# Side-chain replacements in a minibinder against a bacterial phosphoribosyltransferase

The target was a bacterial phosphoribosyltransferase.

Target sequence: MPTAEAVSAIFERITERYQEPVPIGGRCESNLFYRVEDLTEQDLNVCAEYVAWRIKNVIAPNVPELFLKLPGGYSFFAERLCTIYSELILGGREIPLEQYLESKLYNGHGEKYKGKCALLVTDVITTARSSLEAHTKATLRGIRVLCWATLIDRTFGPGPVSVVSAYTGAPVRVLTQIG

Starting binder sequence: MKKVYFNEETLEGFSPKTKDKAVDAIADAFIDGIFDDGLNPKAQSYYYILELDEDGEPVKVSLRAEKK

The predicted pose of the binder on its target:
């Protein structure tokens, strides 16, 4: 079983530290930049297992029936998480993994998953605009989003959890290896 | 161009393809309201106006917010 120390060691290897803040996406800046594209397959498996157990504990007794991958990631974290969750937590029962659209056009996600419980998965959350967009579109199609899972949660201030809670009336947790 | 107050019954009346377009437009309007226009769903009432073309297809969604 992965420890928090093992995960921290992986992320120390990919952390770039800058004297001056640099852009990190979402109109945000930081002195720390994480090169997620440099994570190896083994690194992703360790991180995915760590996050998978946290997901199980937070969403119990619910069981995810769908993984929604947000577009724009640089890693295979969503794929690894879906595989690891199926193998270790669900005894090998397969769960569909779908990539959610970045644009206004959908590629067949309409009524297909109405009534299903889902997880949203992405590499990095900054302002959470795209995550909230995907959550909203899923909810309007009758999909129940149980939580968000990410490698890195860099939200600050009135962030995605605050906005999602305000509009949905129900708490949605962001589960990450960092924070 | 025909303007319709959006509600849940309006959404269920669309074909699946038209419903997908409407859902996307509504979500986009809501997200833009929050991130670009300062919408606070806890402090404001809001509603959507759907603009339909002559075939009944949604072409634009507008969000209006009111203080309550």
């Amino acid at each position: 079983m992965p420890t928090a120390e093992a995960v921290s060691a992986i992320f120390e290897r990919i952390t770039e530290r800058y004297q001056e803040p640099v852009p990190i996406g979402g109109r945000c800046e930081s002195n720390l930049f994480y090169r997620v594209e440099d994570l190896t397959e083994q690194d992703l498996n360790v991180c995915a297992e760590y996050v998978a157990w946290r997901i199980k504990n937070v969403i119990a007794p619910n069981v995810p029936e769908l993984f929604l991958k947000l577009p724009g990631g640089y890693s295979f974290f969503a794929e690894r998480l879906c595989t690891i969750y199926s193998e270790l937590i669900l005894g090998g029962r397969e769960i569909p993994l779908e990539q959610y659209l970045e644009s206004k056009l959908y590629n067949g996600h309409g009524e297909k998953y109405k009534g299903k419980c889902a997880l949203l998965v992405t590499d990095v959350i900054t302002t959470a605009r795209s995550s909230l967009e995907a959550h909203t579109k899923a909810t309007l199609r009758g999909i129940r989003v149980l939580c968000w899972a990410t490698l890195i949660d860099r939200t600050f201030g009135p962030g995605p959890v605050s906005v999602v809670s305000a509009y949905t009336g129900a708490p949605v947790r962001v589960l990450t290896q960092i924070g | 161009m025909k303007k319709v107050y959006f509600n849940e019954e309006t959404l269920e009346g669309f074909s699946p393809k038209t419903k997908d377009k409407a859902v996307d437009a509504i979500a986009d309007a809501f997200i833009d309201g929050i991130f670009d226009d300062g919408l606070n769903p806890k402090a404001q009432s809001y509603y959507y106006i759907l603009e339909l073309d002559e075939d009944g297809e949604p072409v634009k969604v507008s969000l209006r917010a009111e203080k309550k």

All structures and effects on binding described here came from structure prediction and should be read as plausible estimates, since none was measured.

## 1. I31->V

Binder residue I31, in helix 2, lay against target residues R129, L132 and E133. The I31->V variant was predicted to bind more tightly than the starting design and became the parent, the design on which further replacements were made. Valine kept the same neighbors while the binder shifted on the target. Removing a methylene group may have let the helix settle more comfortably without giving up nonpolar contact.

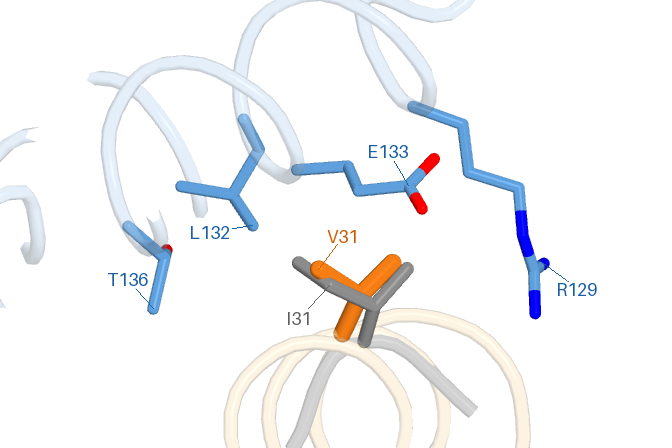
I31->V, with the old side chain in gray, the new one in orange and target residues R129, L132, E133 and T136 in blue. Dashes in these pictures mark polar contacts in a single prediction; the text counts only contacts that most of the models share.

## 2. V23->R/D28->E

In binder helix 2, V23 contacted target L140 and R141, and D28 sat near the similarly charged target E133. The predicted effect of V23->R/D28->E on binding was an improvement, and this variant became the parent.

R23 retained the valine's contacts, adding a salt bridge to target E111 and a hydrogen bond to the backbone of target L140. E28 remained near E133 but paired with target K137. The binder shifted again: its K19 and D24 lost salt bridges to target E111 and K137, respectively, and its E12 left the repulsive vicinity of E111. The longer side chains probably helped by reaching opposite charges, although neither replacement could be credited alone.

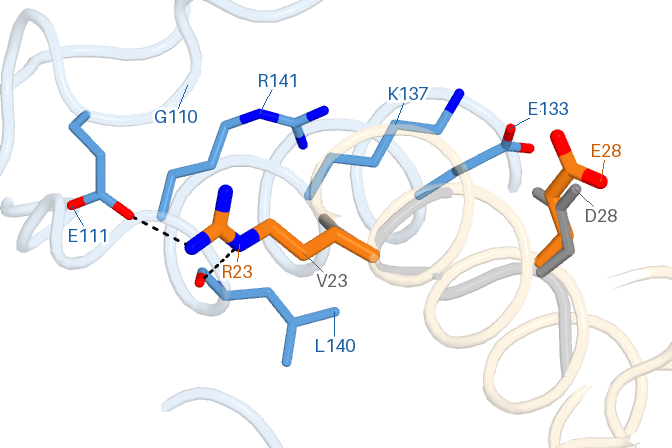
V23->R/D28->E with target residues G110, E111, E133, K137, L140 and R141.

## 3. K17->E

Binder K17, early in helix 2, rested against N107 in a target loop. With K17->E, predicted binding held steady, and the parent was retained. Glutamate contacted target G108 instead. Tolerance of a charge reversal suggested that the lysine's positive charge contributed little.

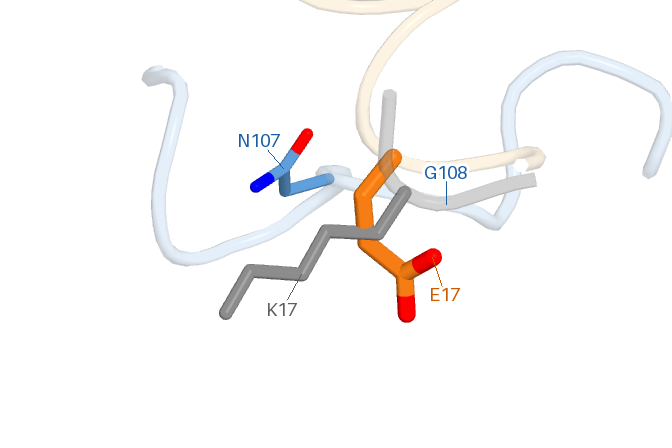
K17->E beside target residues N107 and G108.

## 4. E8->D/A27->I

Binder E8, in helix 1, had no consistent target contact, whereas A27, in helix 2, lay against target T136 and K137. The E8->D/A27->I variant was expected to bind far worse than the parent and was dropped. It could not be placed reliably on the target. A bulky isoleucine might have held the binder and target helices apart, but this pair did not separate that effect from the change at position 8.

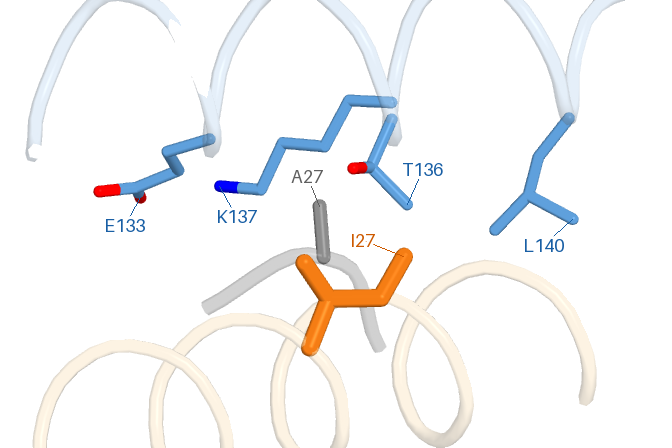
A27->I with target residues E133, T136, K137 and L140.

## 5. F6->L/F35->M

Binder F6 occupied a loop with no lasting hold on the target, while F35, in helix 2, contacted target T127, R129 and L132. The F6->L/F35->M variant was predicted to bind less tightly than the parent and was not kept.

L6 likewise made no stable contact. M35 preserved the ring's partners and reached target P160, but binder F30 lost contact with target L132. Flexible methionine may have supported this patch less well than a flat aromatic ring, though an indirect effect of L6 remained possible.

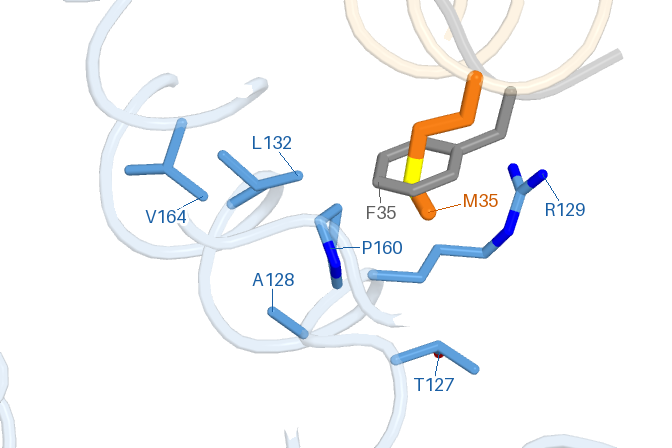
F35->M among target residues T127, A128, R129, L132, P160 and V164.

## 6. A27->V

The methyl side chain of binder A27 faced target T136 and K137 from the middle of helix 2. The computed effect of A27->V on binding was a large reduction, so the parent stayed unchanged.

Valine kept both contacts and also touched target E133. Farther along the interface, binder P16 lost contact with target G108, and binder D20 lost both its contact with target Y106 and its hydrogen bond to the G108 backbone. The branched side chain probably acted as a wedge, loosening the start of helix 2 from the target loop.

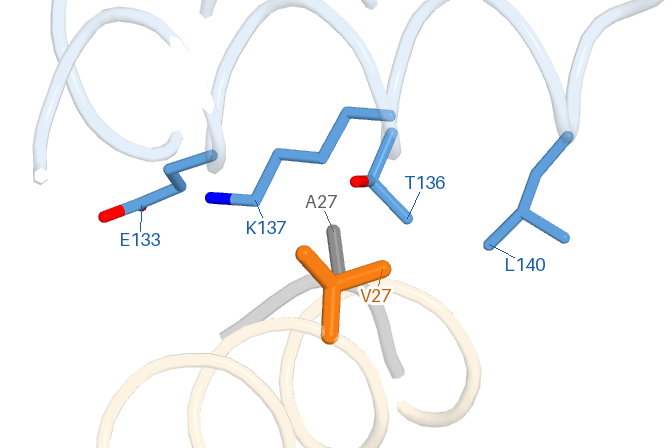
A27->V with target residues E133, T136, K137 and L140.

## 7. A27->T

Binder A27, adjoining target T136 and K137, was next replaced by threonine. Predicted binding deteriorated with A27->T, and the variant was set aside. Like valine, threonine contacted target E133, T136 and K137, but the loop contacts survived, and binder E28 was no longer close to E133. Added bulk again seemed the likely cost. Threonine's hydroxyl, smaller and more polar than valine's corresponding methyl, may explain the milder penalty.

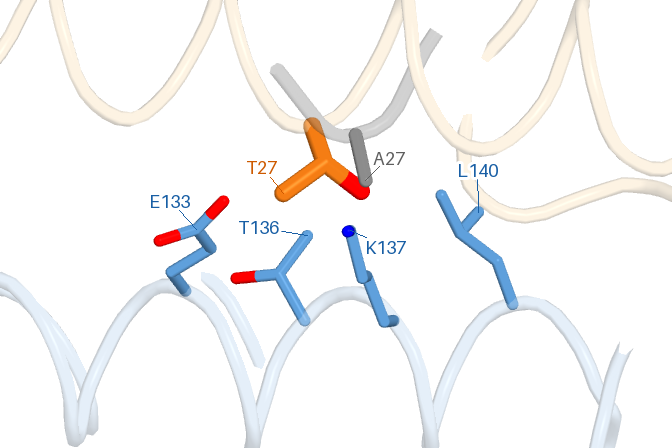
A27->T with target residues E133, T136, K137 and L140.

## 8. P16->D

Binder P16, at the start of helix 2, touched target G108. The P16->D variant was expected to bind about as well as the parent, which was retained. Aspartate kept that contact, and binder D20 also came to rest against G108. Proline and aspartate both suit the first turn of a helix, which may explain their equivalence here.

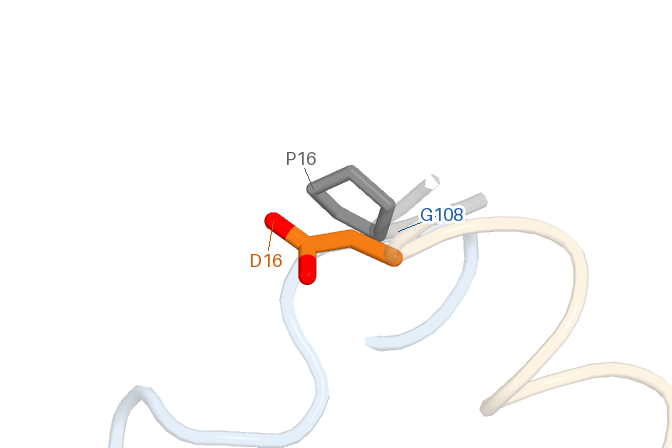
P16->D beside target residue G108.

## 9. D20->E

Binder D20, in helix 2, lay against target Y106, formed a salt bridge with target R141 and hydrogen-bonded to the target backbone at G108, H109 and G110. The D20->E variant was predicted to bind far less tightly than the parent and was discarded.

Glutamate still reached Y106 and R141, but the backbone hydrogen bonds disappeared, and binder F35 lost contact with target L132. Because charge was conserved, geometry was the likely cause: an extra methylene would carry the carboxylate out of register with the loop.

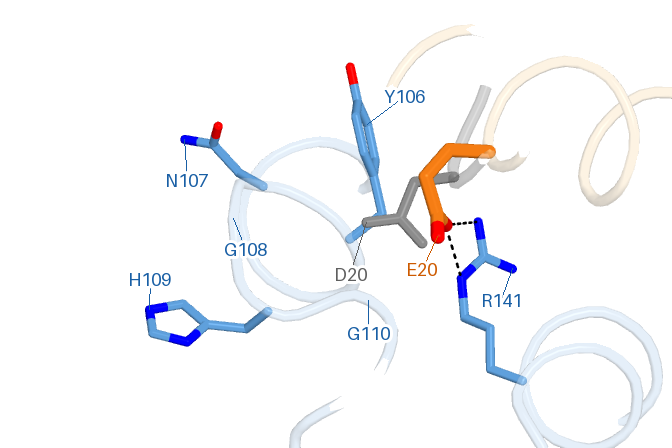
D20->E with target residues Y106, N107, G108, H109, G110 and R141.

## 10. K17->S

Binder K17, which leaned on target N107, was shortened to serine. The predicted effect of K17->S on binding was neutral, and the parent was kept. Serine only grazed target G108, suggesting that the long side chain's contact with N107 was dispensable.

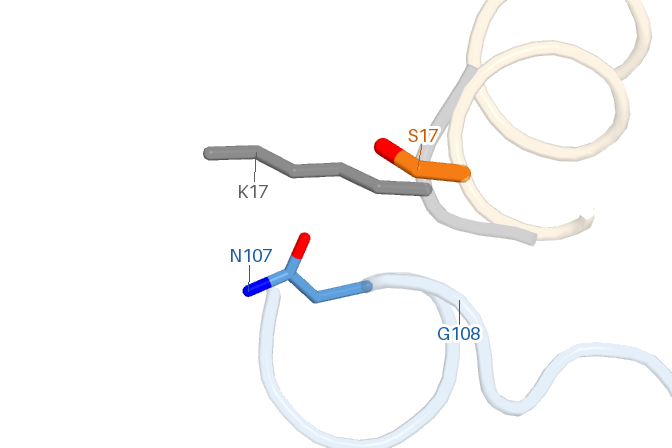
K17->S beside target residues N107 and G108.

## 11. F35->S

The ring of binder F35 covered target T127, R129 and L132 near the end of helix 2. With F35->S, predicted binding deteriorated sharply, and the replacement was not carried forward. No dependable bound arrangement emerged, so new contacts could not be assigned. A small polar side chain presumably could not replace the broad hydrophobic surface of phenylalanine.

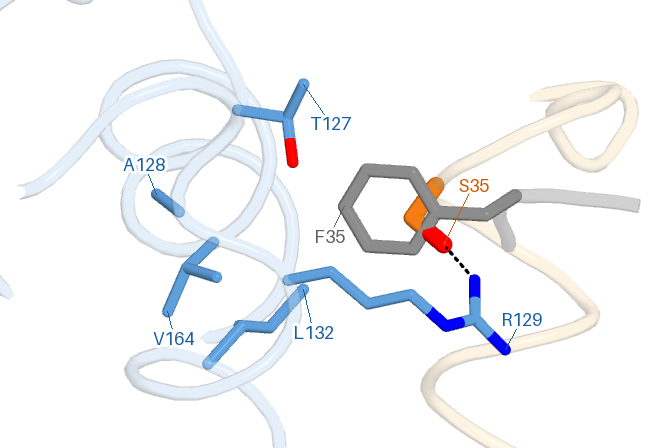
F35->S among target residues T127, A128, R129, L132 and V164.

## 12. D20->Q/E28->F

In binder helix 2, D20 engaged target Y106, R141 and the backbone from G108 to G110, while E28 paired with target K137 near target E133. The D20->Q/E28->F variant was expected to bind far worse than the parent and was dropped. Its position on the target was uncertain. Both replacements removed a charge used in a salt bridge, and glutamine shared the extra length of glutamate in variant 9. Position 20 was therefore a plausible cause, although the contribution of F28 was unresolved.

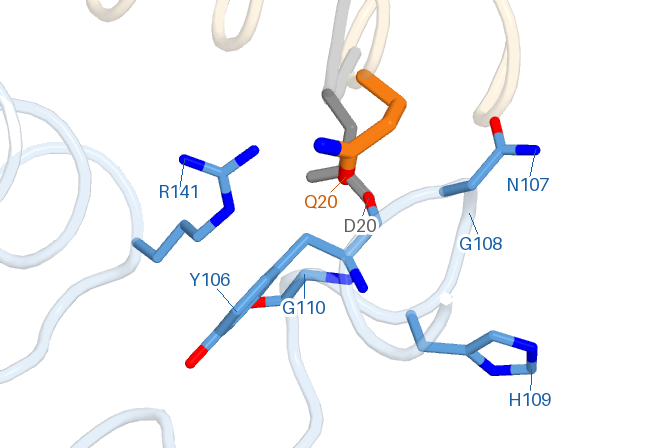
D20->Q, superimposed on the parent's pose, with target residues Y106, N107, G108, H109, G110 and R141.

## 13. I34->T

Binder I34, late in helix 2, nestled against target L132 and Y167. The I34->T variant was predicted to bind much less tightly, leaving the parent in place. The modelled complex was too uncertain for its contacts to be interpreted. Threonine retains isoleucine's branching but is shorter and polar, and it probably matched the nonpolar leucine and tyrosine ring poorly.

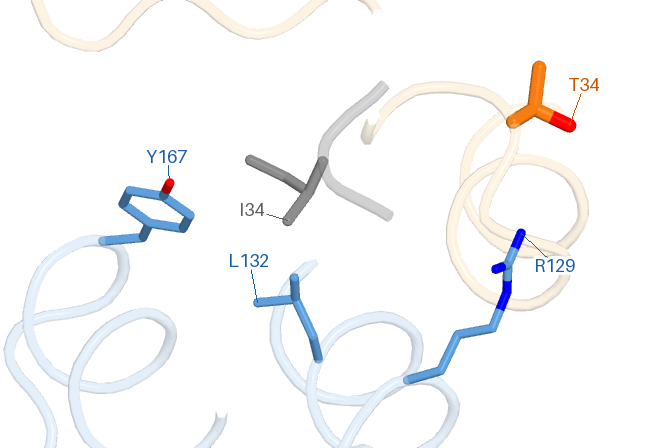
I34->T, superimposed on the parent's pose, with target residues R129, L132 and Y167.

## 14. R23->K/F35->D

Binder R23 paired with target E111, hydrogen-bonded to the target L140 backbone and lay along L140 and R141. Farther down helix 2, F35 contacted target T127, R129 and L132. The computed effect of R23->K/F35->D on binding was a large reduction, and neither replacement was kept.

The variant had no trustworthy placement on the target. Given the result with serine, loss of the F35 ring could have been sufficient, even with positively charged R129 near the new aspartate. The effect of lysine at position 23 could not be judged separately.

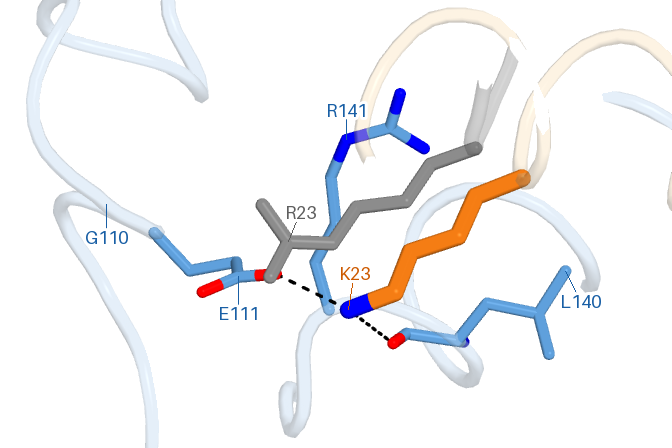
R23->K with target residues G110, E111, L140 and R141.

## 15. K17->T

Binder K17, the neighbor of target N107, was exchanged for threonine. Predicted binding remained about level with K17->T, and the parent was unchanged. Threonine made only glancing contact with target N107 and G108. Together with the glutamate and serine variants, this suggested that neither length nor charge mattered much at this position.

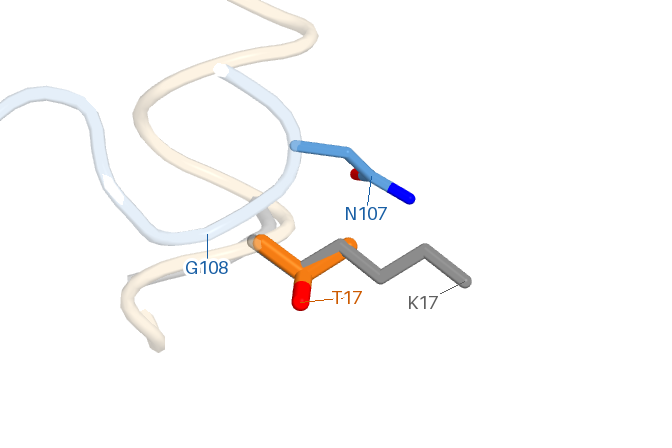
K17->T beside target residues N107 and G108.

## 16. F6->Y/A27->L

Binder loop residue F6 had no persistent target partner, and A27, in helix 2, sat against target T136 and K137. The F6->Y/A27->L variant was expected to bind far worse than the parent and was discarded. No reliable complex was obtained. Crowding by leucine would fit the other enlargements of A27, although a contribution from Y6 could not be excluded.

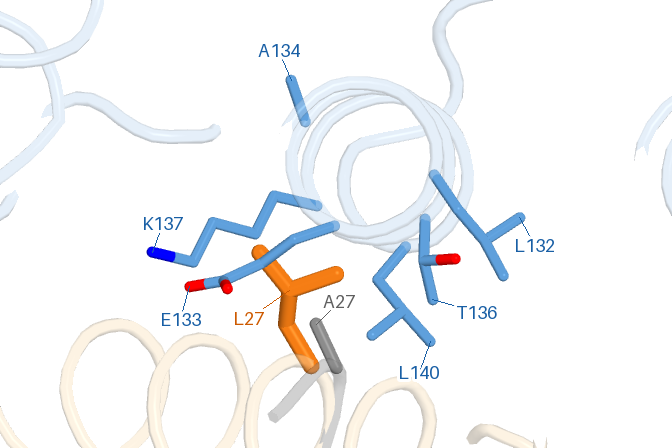
A27->L, superimposed on the parent's pose, with target residues L132, E133, A134, T136, K137 and L140.

## 17. I26->A

Binder I26, in helix 2, rested on target L140. The I26->A variant was predicted to bind more tightly than the parent and replaced it. Alanine scarcely reached L140, and binder R23 lost its hydrogen bond to that residue's backbone, but binder F30 gained contact with target T136. Trimming the side chain may have let F30 settle closer, although this mixture of gains and losses did not clearly explain the improvement.

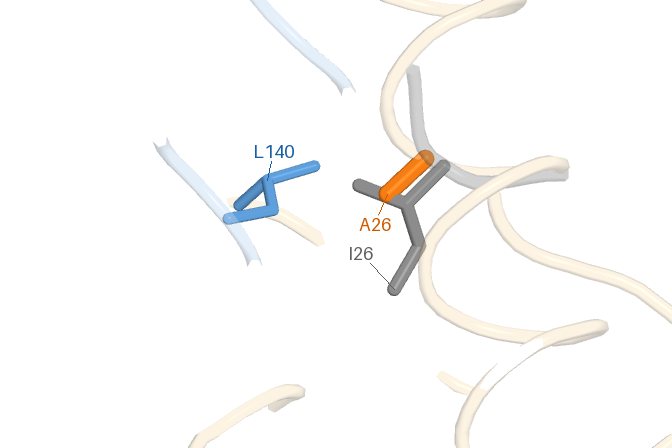
I26->A beside target residue L140.

## Final design and preferences of the target

The best design was variant 17, which carried V23->R/I26->A/D28->E/I31->V and was predicted to bind far better than the starting design, with a confidently modelled interface.

Final binder sequence: MKKVYFNEETLEGFSPKTKDKARDAAAEAFVDGIFDDGLNPKAQSYYYILELDEDGEPVKVSLRAEKK

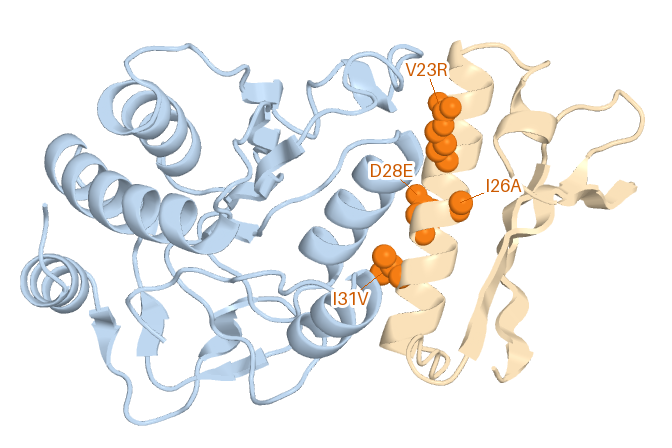
The final complex, with the target in pale blue, the binder in pale orange and side chains that differ from the starting design as orange spheres.

The predictions favored a binder helix with a nonpolar face flanked by charged contacts. Binder F30, V31, I34 and F35 gathered around target L132, extending to target T127, R129, T136 and Y167. Phenylalanine was preferred at position 35 and isoleucine at 34, whereas smaller side chains did better nearby: valine at 31 and alanine at 26 and 27.

Among the polar contacts, binder position 20 called for aspartate, whose short reach appeared to suit both the target backbone from G108 to G110 and target R141. Binder R23 and E28 were favored as a pair, though only R23 retained its salt bridge in the final model. Further salt bridges joined binder K19 to target E111, binder D24 to target R141, and binder D32 and D36 to target R129, but these positions were not varied. Binder positions 16 and 17 tolerated every replacement tried.

The predictions argued against enlarging binder A27, lengthening D20 even with its charge preserved, and placing small polar side chains at positions 34 or 35.